# Shaping a nanobody against a phage connector protein

A tryptophan, the only one in its chain, lies among the helices and loops that form the binding site on this target, a phage gp6-like head-tail connector protein. All structures and binding outcomes described here are computed, not measured.

Target sequence: MIDLAKAKLHCRVDHDDEDTLIQAYIDAANEQIQAHLDRKVITTEAERVNENDLVDNKALDAARLLFVAHLYANREATIQATIELPLGYWSLIQPYRNMGV

Starting nanobody: EVQLVESGGRLVRTGGSLRLSCAASGYTFSIYAMGWFRQAPGKEREVVAAISASAKFIWYADSVKGRFTISRDNAKNTVYLQMNSLKPEDTAVYYCARIKFFYLLRGSAEDADYWGQGTQVTVSS

The predicted pose of the binder on its target:
Amino acid sequence: MIDLAKAKLHCRVDHDDEDTLIQAYIDAANEQIQAHLDRKVITTEAERVNENDLVDNKALDAARLLFVAHLYANREATIQATIELPLGYWSLIQPYRNMGV
Amino acid sequence: EVQLVESGGRLVRTGGSLRLSCAASGYTFSIYAMGWFRQAPGKEREVVAAISASAKFIWYADSVKGRFTISRDNAKNTVYLQMNSLKPEDTAVYYCARIKFFYLLRGSAEDADYWGQGTQVTVSS
């Protein structure tokens, strides 16, 4: 997981005026990563409900930062239909994707 | 397998209201965004509304904004579309769908990877 301070540092934001927006981008990153992995991301092993639940890790944090920076760079629209995520994002999450049955 | 089953479509008068439901099964519903699409006779299938996995983010097509409300109940694996102030132009088959990339939504059928069979909504003058 990433916090607001780390996200702001990555986006090179040195003020508090957009804190609510950047927090919304963190929340969006956390949701979208789970759909891209086809796995629920949990904080600790004790939280496991399903066998394929994924305990969070640092590669996902790097992917979250890339996602947040992508949304921040394009913030004139909260949802952008035409902008592709960077290849580094996909490379970071690929090893953890649920490849299904 | 992923299954999406819509219900609630019927004939209503102009200005009327209608609520559609979609029961989802075969996947982890709570981690996926969902959407409602519609297809009028002779037209392309279009996204009407979409809702993120947590329901924190919602998108509406301009043609329905202010009249339609999408919602979800993750405990019941169900997504809803409340349609108010219905117009004859809203006449279409309405489809429930699972959204691939909610935060990169394009507004077209490409946004979804699984579809229901559809439910007919007819708005009479």
């Amino acid at each position: 997981m990433i916090d607001l301070a780390k996200a702001k540092l990555h986006c090179r934001v040195d003020h508090d005026d957009e804190d609510t927006l950047i927090q919304a981008y963190i929340d969006a990153a956390n949701e979208q990563i789970q759909a891209h992995l086809d796995r629920k991301v949990i904080t600790t092993e004790a939280e496991r409900v399903n066998e394929n639940d994924l305990v969070d890790n640092k590669a996902l944090d790097a992917a979250r930062l890339l996602f947040v920076a992508h949304l921040y760079a394009n913030r004139e629209a909260t949802i952008q239909a035409t902008i592709e995520l960077p290849l580094g994002y996909w490379s970071l999450i690929q090893p953890y994707r649920n490849m299904g049955v | 397998e992923v299954q999406l089953v819509e219900s609630g479509g019927r004939l209503v008068r102009t200005g009327g209201s209608l609520r559609l439901s979609c029961a989802a099964s075969g996947y982890t519903f709570s981690i996926y965004a969902m959407g409602w699409f519609r297809q009028a006779p002779g037209k392309e299938r279009e996204v009407v509304a979409a809702i993120s996995a947590s329901a924190k983010f919602i998108w509406y097509a301009d043609s329905v904004k202010g009249r339609f409300t999408i919602s979800r109940d993750n405990a019941k694996n169900t997504v809803y579309l409340q349609m108010n102030s219905l117009k004859p132009e809203d006449t279409a088959v309405y489809y429930c769908a699972r959204i691939k990339f909610f935060y990169l939504l394009r507004g077209s059928a490409e946004d979804a990877d699984y579809w229901g069979q559809g439910t007919q909504v007819t708005v009479s003058s």

Numbering is sequential along each chain and follows no antibody scheme. Every edit falls in one of the binder's recognition loops, CDR1 to CDR3. Each design is built on and compared with the baseline, the best design so far, which is initially the starting nanobody.

## Design 1

Problem: Good or bad for binding: phenylalanine 102 to tyrosine with arginine 106 to glutamate?

Solution: Bad, by prediction, so both edits are dropped. In the baseline's CDR3, Phe102 grazes target Gln32 and Arg106 rests on target Ala81. The variant cannot be placed reliably, so contacts cannot tell whether the added hydroxyl or the reversed charge matters.

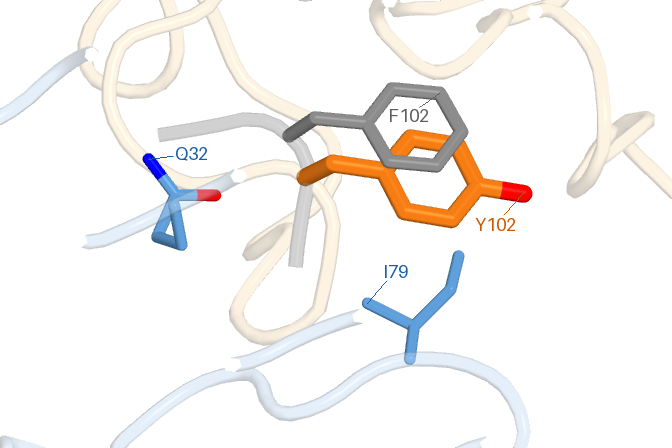
Phenylalanine 102 to tyrosine, with the old side chain gray, the new one orange, and target Gln32 and Ile79 blue. In every panel, a dashed line is a polar contact in that particular model; the description keeps to bonds found in a majority of the models.

## Design 2

Problem: How would binding shift with isoleucine 31 to tyrosine, serine 54 to tyrosine and leucine 105 to threonine?

Solution: It is predicted to weaken greatly, and the baseline stays. Binder Ile31, in CDR1, nestles against target Gln34, Asp38, Arg39 and Lys40. Binder Ser54, in CDR2, hydrogen-bonds to target Glu31, while binder Leu105 has no lasting partner. Two bulky rings may crowd the interface, though no dependable pose confirms this.

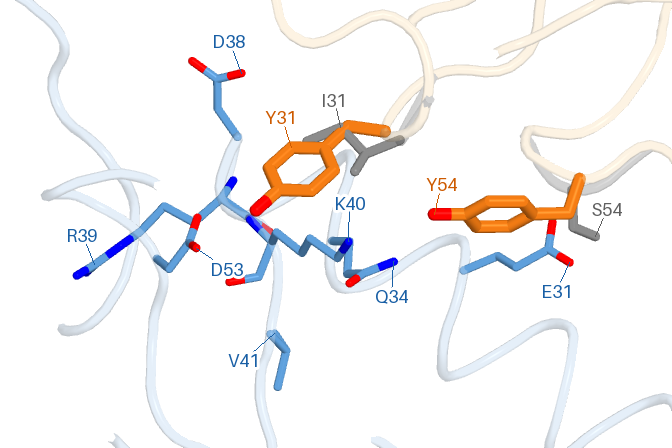
Isoleucine 31 and serine 54 to tyrosine, overlaid on the baseline pose near target Glu31, Gln34, Asp38 and Lys40.

## Design 3

Problem: Does isoleucine 31 to tryptophan with leucine 105 to serine compromise binding relative to the baseline?

Solution: Yes, predicted binding suffers severely, and neither edit is kept. The variant's placement is uncertain. Since binder Leu105 has no steady contact to lose, the likelier cause is tryptophan's bulk where Ile31 meets the target loop from Asp38 to Lys40.

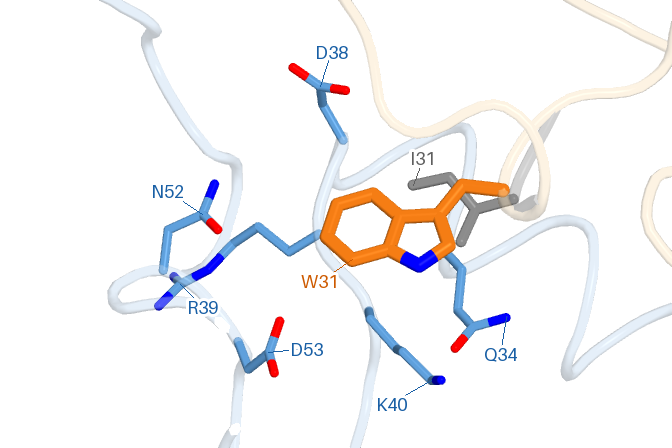
Isoleucine 31 to tryptophan, overlaid on the baseline pose near target Gln34, Asp38, Arg39 and Lys40.

## Design 4

Problem: Are phenylalanine 57 to leucine and tyrosine 103 to phenylalanine good or bad for binding?

Solution: Neither: predicted binding is about the same, and the baseline stands. Binder Phe103 still lies against target Ala28 but lacks the hydroxyl that bonds to target Glu31. Binder residue 57 leaves target Ala24, and binder Lys56 loses its salt bridge to target Asp27. These contacts seem to contribute little here.

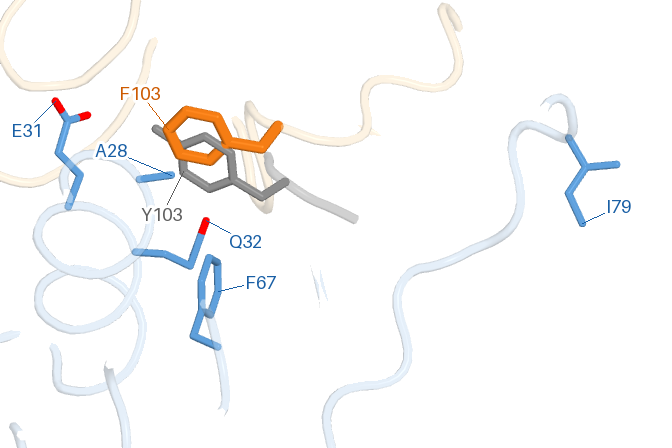
Tyrosine 103 to phenylalanine, with target Ala28, Glu31, Gln32 and Phe67.

## Design 5

Problem: How would binding shift if the binder took on isoleucine 31 to valine?

Solution: It is expected to weaken, so isoleucine stays. Valine is just one carbon smaller, yet the variant has no trustworthy pose. That carbon may help fill the space against target Gln34, Asp38, Arg39 and Lys40.

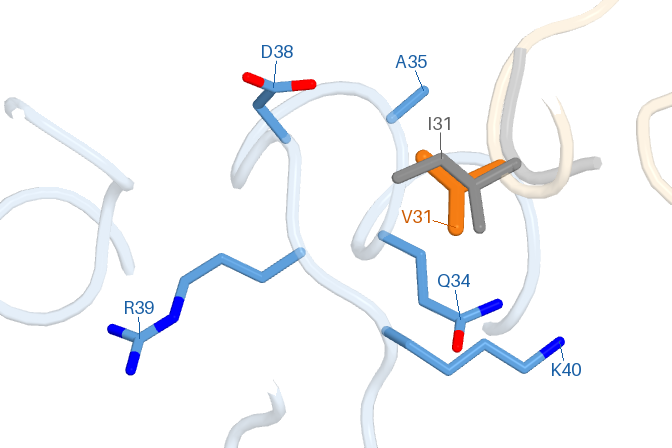
Isoleucine 31 to valine, with target Gln34, Ala35, Asp38, Arg39 and Lys40.

## Design 6

Problem: Do serine 30 to aspartate, lysine 100 to leucine and phenylalanine 101 to histidine compromise binding?

Solution: No, they bring a large predicted improvement and form the new baseline. Binder Ser30 has no steady partner, whereas Asp30 makes a salt bridge with target Lys40. Binder Lys100 only brushes target Gln32, whereas Leu100 bonds to it through the backbone and lays its nonpolar side chain on target Ala35 and His36. Binder His101, with its ring nitrogens, hydrogen-bonds to target His36 where phenylalanine merely packs.

Nearby, binder Tyr103 adds contacts with target Glu31 and Gln32, and binder Leu104 reaches target Phe67. The edits arrive together, so none takes sole credit.

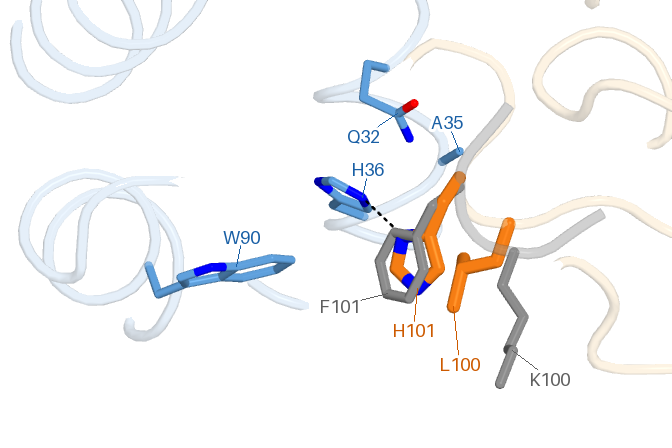
Phenylalanine 101 to histidine and lysine 100 to leucine, with target Gln32, Ala35, His36 and Trp90.

## Design 7

Problem: Good or bad for binding: serine 52 to aspartate with arginine 106 to asparagine?

Solution: Bad in the prediction, so the baseline holds. Binder Ser52 skims target Glu31, while Asp52 presses a like charge against it, and repulsion is a plausible cost. Binder Ser54 loses its hydrogen bond to that glutamate, although binder Ala53 gains one, and binder Phe102 loses its backbone bond to target Gln32. Binder position 106 makes only glancing contact either way.

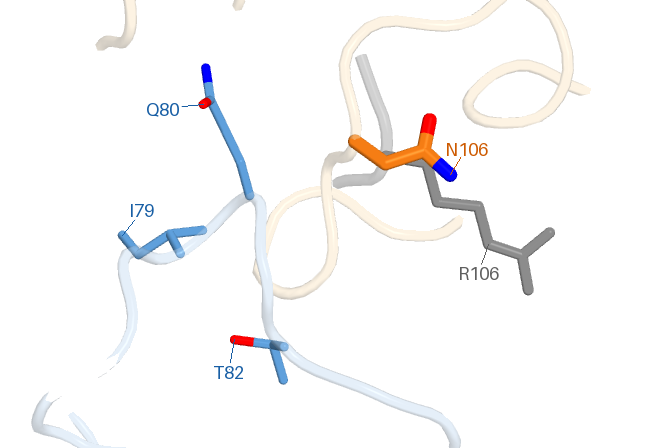
Arginine 106 to asparagine, with target Ile79, Gln80 and Thr82.

## Design 8

Problem: How would binding respond to alanine 53 to leucine, phenylalanine 57 to methionine and tyrosine 103 to asparagine?

Solution: Modelled binding weakens sharply, and the edits are discarded. Binder Ala53 and Phe57 touch the target only lightly, but binder Tyr103 lies against target Ala28, Glu31, Gln32 and Phe67. Losing that broad ring may be costly, though the variant gives no reliable pose to check.

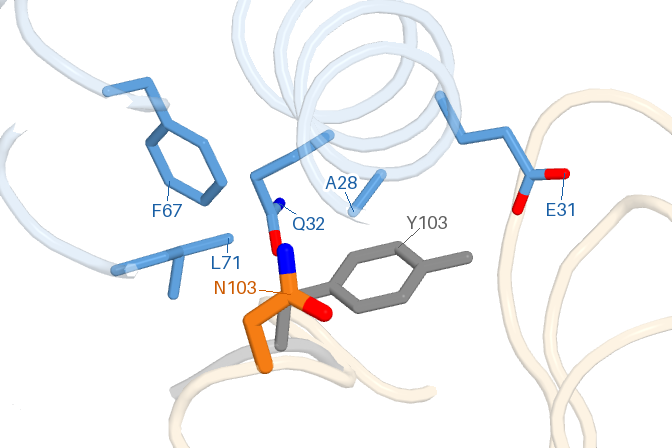
Tyrosine 103 to asparagine, overlaid on the baseline pose near target Ala28, Glu31, Gln32 and Phe67.

## Design 9

Problem: Do serine 54 to lysine, tyrosine 103 to alanine and leucine 104 to tyrosine compromise binding?

Solution: Yes, computed binding falls, leaving the baseline unchanged. Binder Lys54 leans on target Glu31 without serine's hydrogen bond. Binder Ala103 keeps only its packing with target Phe67 and backbone bond to target Gln32, and binder Tyr104 retains target Leu85 but loses Phe67. New bonds from binder Ser52 and Ala53 to target Glu31 apparently cannot compensate.

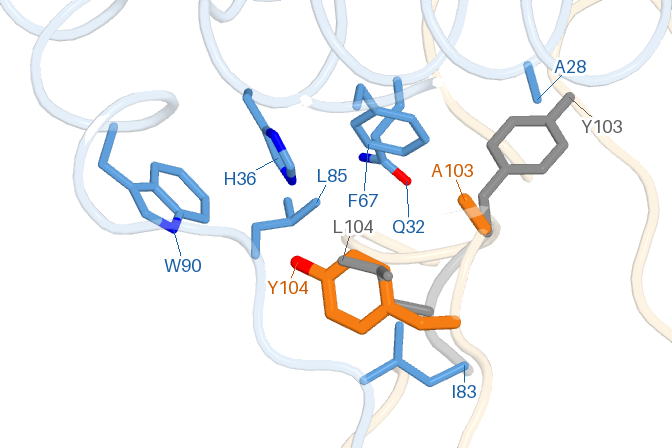
Tyrosine 103 to alanine and leucine 104 to tyrosine, with target Ala28, Gln32, Phe67 and Leu85.

## Design 10

Problem: Are isoleucine 31 to valine and histidine 101 to phenylalanine good or bad for binding?

Solution: Very bad, as predicted here, and neither is retained. Binder Val31 no longer reaches target Asp38 or Arg39. Binder Phe101 sits against target His36 and Trp90 but cannot make histidine's hydrogen bond, and binder Phe102 and Tyr103 lose their backbone bonds to target Gln32. Both edits may contribute.

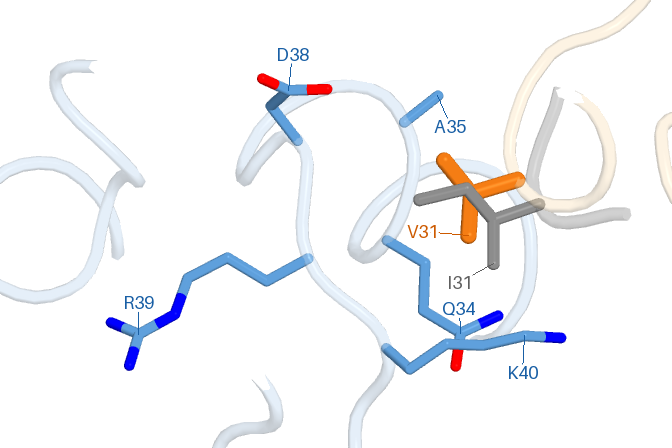
Isoleucine 31 to valine, beside target Gln34, Asp38, Arg39 and Lys40.

## Design 11

Problem: How would binding shift with isoleucine 31 to leucine and alanine 53 to lysine?

Solution: It is expected to drop steeply, so the baseline remains. Binder Leu31 keeps target Asp38, Arg39 and Lys40 but misses Gln34, and binder Leu100 slips off target Ala35. Binder Lys53 meets target Glu31 more fully than alanine does, yet forms no salt bridge. Altered branching, added bulk or both could be responsible.

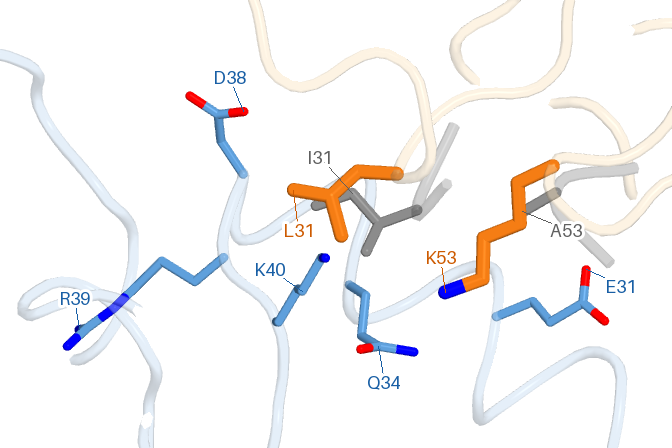
Isoleucine 31 to leucine and alanine 53 to lysine, with target Glu31, Gln34, Asp38, Arg39 and Lys40.

## Design 12

Problem: Does aspartate 30 to lysine compromise binding relative to the baseline?

Solution: Yes, predicted binding weakens, and aspartate stays. The salt bridge with target Lys40 disappears, and binder Lys30 finds no stable substitute. This single edit suggests that a negative charge suits the spot better than a positive one.

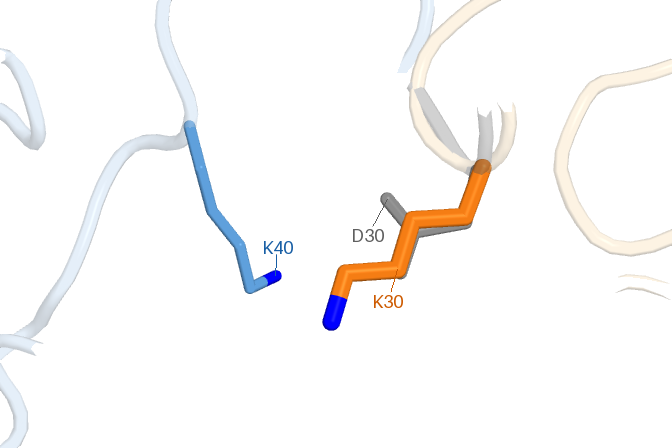
Aspartate 30 to lysine, with target Lys40.

## Design 13

Problem: Good or bad for binding: phenylalanine 102 to glutamine?

Solution: Bad, according to the prediction, so phenylalanine stays. The backbone bond to target Gln32 survives, and binder His101 gains contact with target Trp90, but binder Tyr103 stops packing against target Glu31 and Gln32. The phenylalanine ring may work indirectly, by holding its neighbour in position.

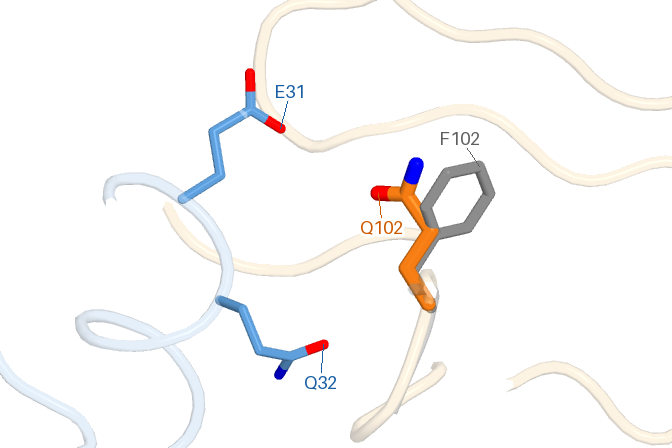
Phenylalanine 102 to glutamine, with target Glu31 and Gln32.

## Design 14

Problem: How would binding shift if the binder took on isoleucine 31 to threonine?

Solution: It is predicted to weaken greatly, and the edit is dropped. Binder Thr31 keeps target Gln34 but loses Asp38, Arg39 and Lys40. Binder Leu100 also leaves target Ala35, while binder Leu105 picks up target Ile79. Threonine branches like isoleucine but is probably too short and polar to replace it.

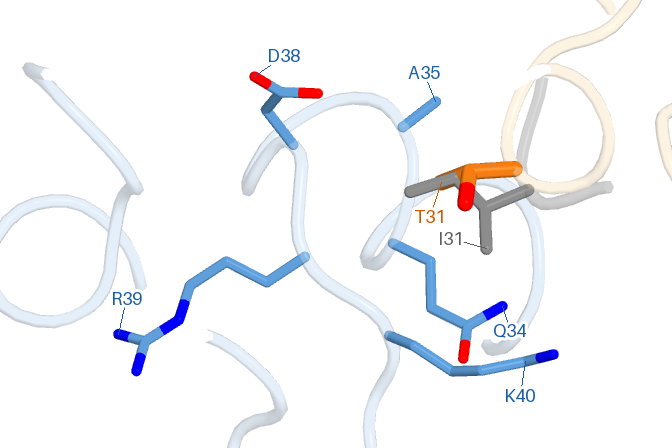
Isoleucine 31 to threonine, with target Gln34, Ala35, Asp38, Arg39 and Lys40.

## Design 15

Problem: Do serine 52 to lysine and arginine 106 to glutamine compromise binding?

Solution: Yes, modelled binding is far poorer, and the baseline stands. Binder Ser52 just grazes target Glu31, as binder Arg106 does target Ile79 and Thr82. The variant has no dependable pose, but with both aspartate and lysine appearing in poorer designs, small size may matter more than charge at binder position 52.

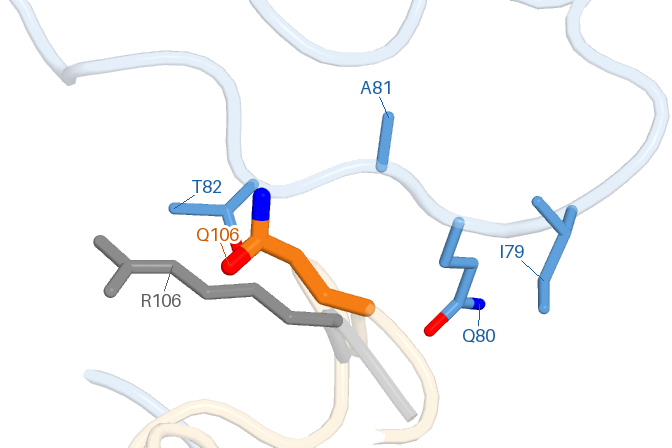
Arginine 106 to glutamine, with target Ile79, Gln80, Ala81 and Thr82.

## Design 16

Problem: Are leucine 105 to valine and arginine 106 to histidine good or bad for binding?

Solution: Good: predicted binding improves, and both join the baseline. Binder Val105 brushes target Gln80, Ala81 and Ile83, where leucine has no steady contact. Binder residue 106 moves its light touch from target Ile79 and Thr82 to Gln80. Binder Ala53 gains a backbone bond to target Glu31, while binder Tyr32 loses packing with target Asp38. These small shifts do not clearly explain the gain.

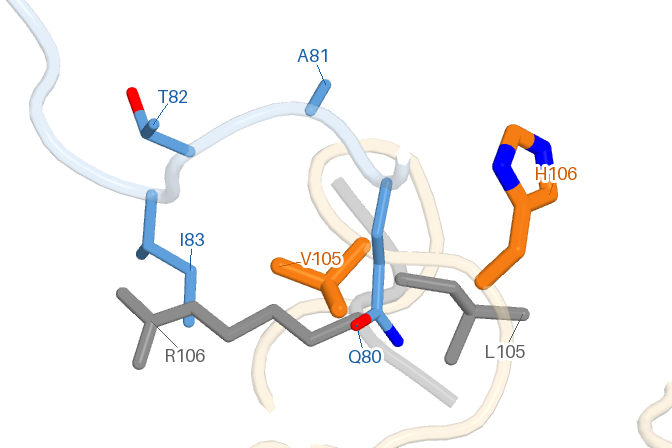
Arginine 106 to histidine and leucine 105 to valine, with the old binder overlaid on the new pose near target Gln80, Ala81, Thr82 and Ile83.

## Design 17

Problem: How would binding respond to glycine 107 to valine?

Solution: It is predicted to strengthen greatly, making this the new baseline. Either residue only skims target Gln80, so the effect seems indirect. Binder His101 gains a backbone bond to target Gln80 and packing against target Trp90, and binder Leu100 switches its backbone bond from target Gln32 to His36. Valine allows less backbone freedom than glycine and may steady CDR3 in a better-fitting shape.

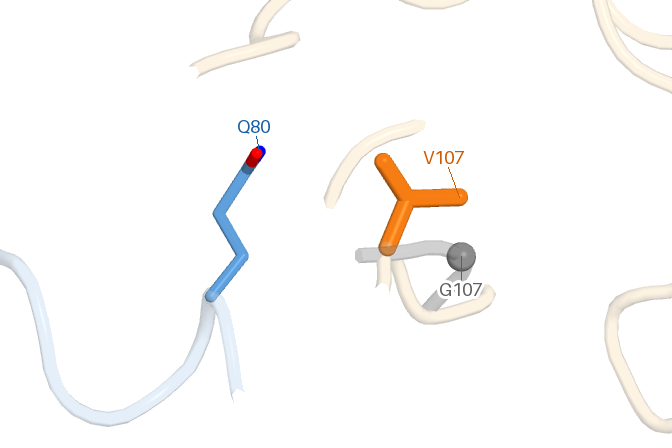
Glycine 107 to valine, with target Gln80.

## Design 18

Problem: Do leucine 100 to proline and tyrosine 103 to phenylalanine compromise binding?

Solution: Yes, computed binding declines, and neither is kept. Binder Pro100 gives up target His36 for a backbone bond to target Gln32. In this baseline, binder Tyr103 lies among target Gln32, His36, Phe67, Leu71, Gln80, Ile83 and Leu85, whereas Phe103 sits against target Ala28, Glu31, Gln32 and Phe67. Binder His101 also loses target Gln80 and Trp90. Proline's rigid ring or the missing hydroxyl may rearrange the loop.

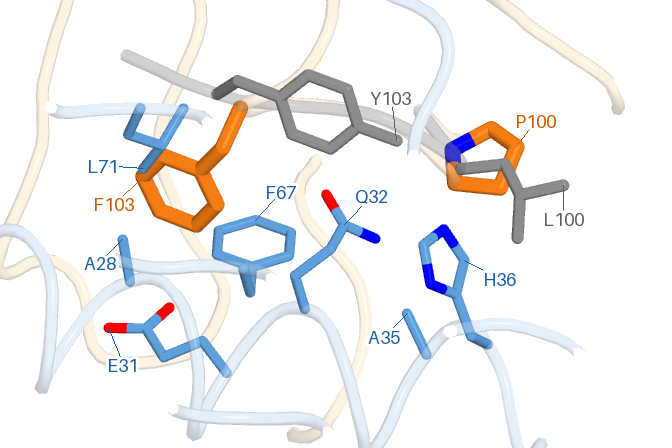
Tyrosine 103 to phenylalanine and leucine 100 to proline, with target Ala28, Gln32, His36 and Phe67.

## Design 19

Problem: Good or bad for binding: tyrosine 32 to phenylalanine?

Solution: Neither: predicted binding is about level, so tyrosine stays. Binder Tyr32 hydrogen-bonds to target Asp38 and the backbone of target Ala35, while Phe32 simply rests against both. The bonds may add little, perhaps because water offers these groups similar partners.

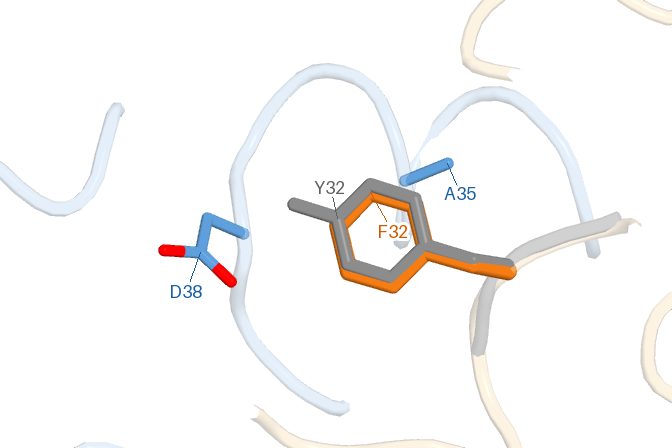
Tyrosine 32 to phenylalanine, with target Ala35 and Asp38.

## What the target wants

Design 17 is the best overall, with far better predicted binding than the start. It carries the edits of designs 6, 16 and 17.

Final sequence: EVQLVESGGRLVRTGGSLRLSCAASGYTFDIYAMGWFRQAPGKEREVVAAISASAKFIWYADSVKGRFTISRDNAKNTVYLQMNSLKPEDTAVYYCARILHFYLVHVSAEDADYWGQGTQVTVSS

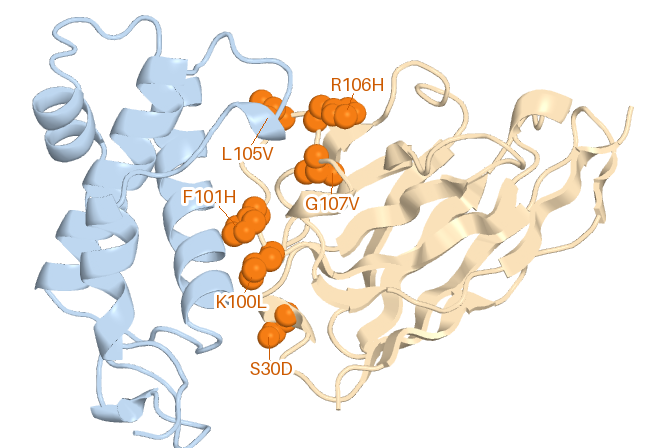
The final complex, with the target pale blue, the binder pale orange, and side chains that differ from the start as orange spheres.

In CDR1, the predictions favor aspartate at binder position 30, facing target Lys40, and isoleucine at 31, fitted against target Gln34 and the following loop. Either tyrosine or phenylalanine serves at binder position 32. In CDR2, they lean toward small residues at 52 to 54 that hydrogen-bond to target Glu31, although no design tests these singly.

In CDR3, they favor nonpolar Leu100 together with hydrogen-bonding His101 against target His36. Next along the binder come phenylalanine at 102, an aromatic ring at 103 for the hydrophobic patch around target Phe67, the pairing of binder Val105 with His106, and valine in place of glycine at 107.

The predictions argue against lysine at binder position 30, smaller or more polar residues at 31, and glutamine at 102. Less certainly, because the edits come in combinations, they also discourage leucine or large rings at 31, charged or bulky side chains at 52 to 54, proline at 100, and removing the ring at 103.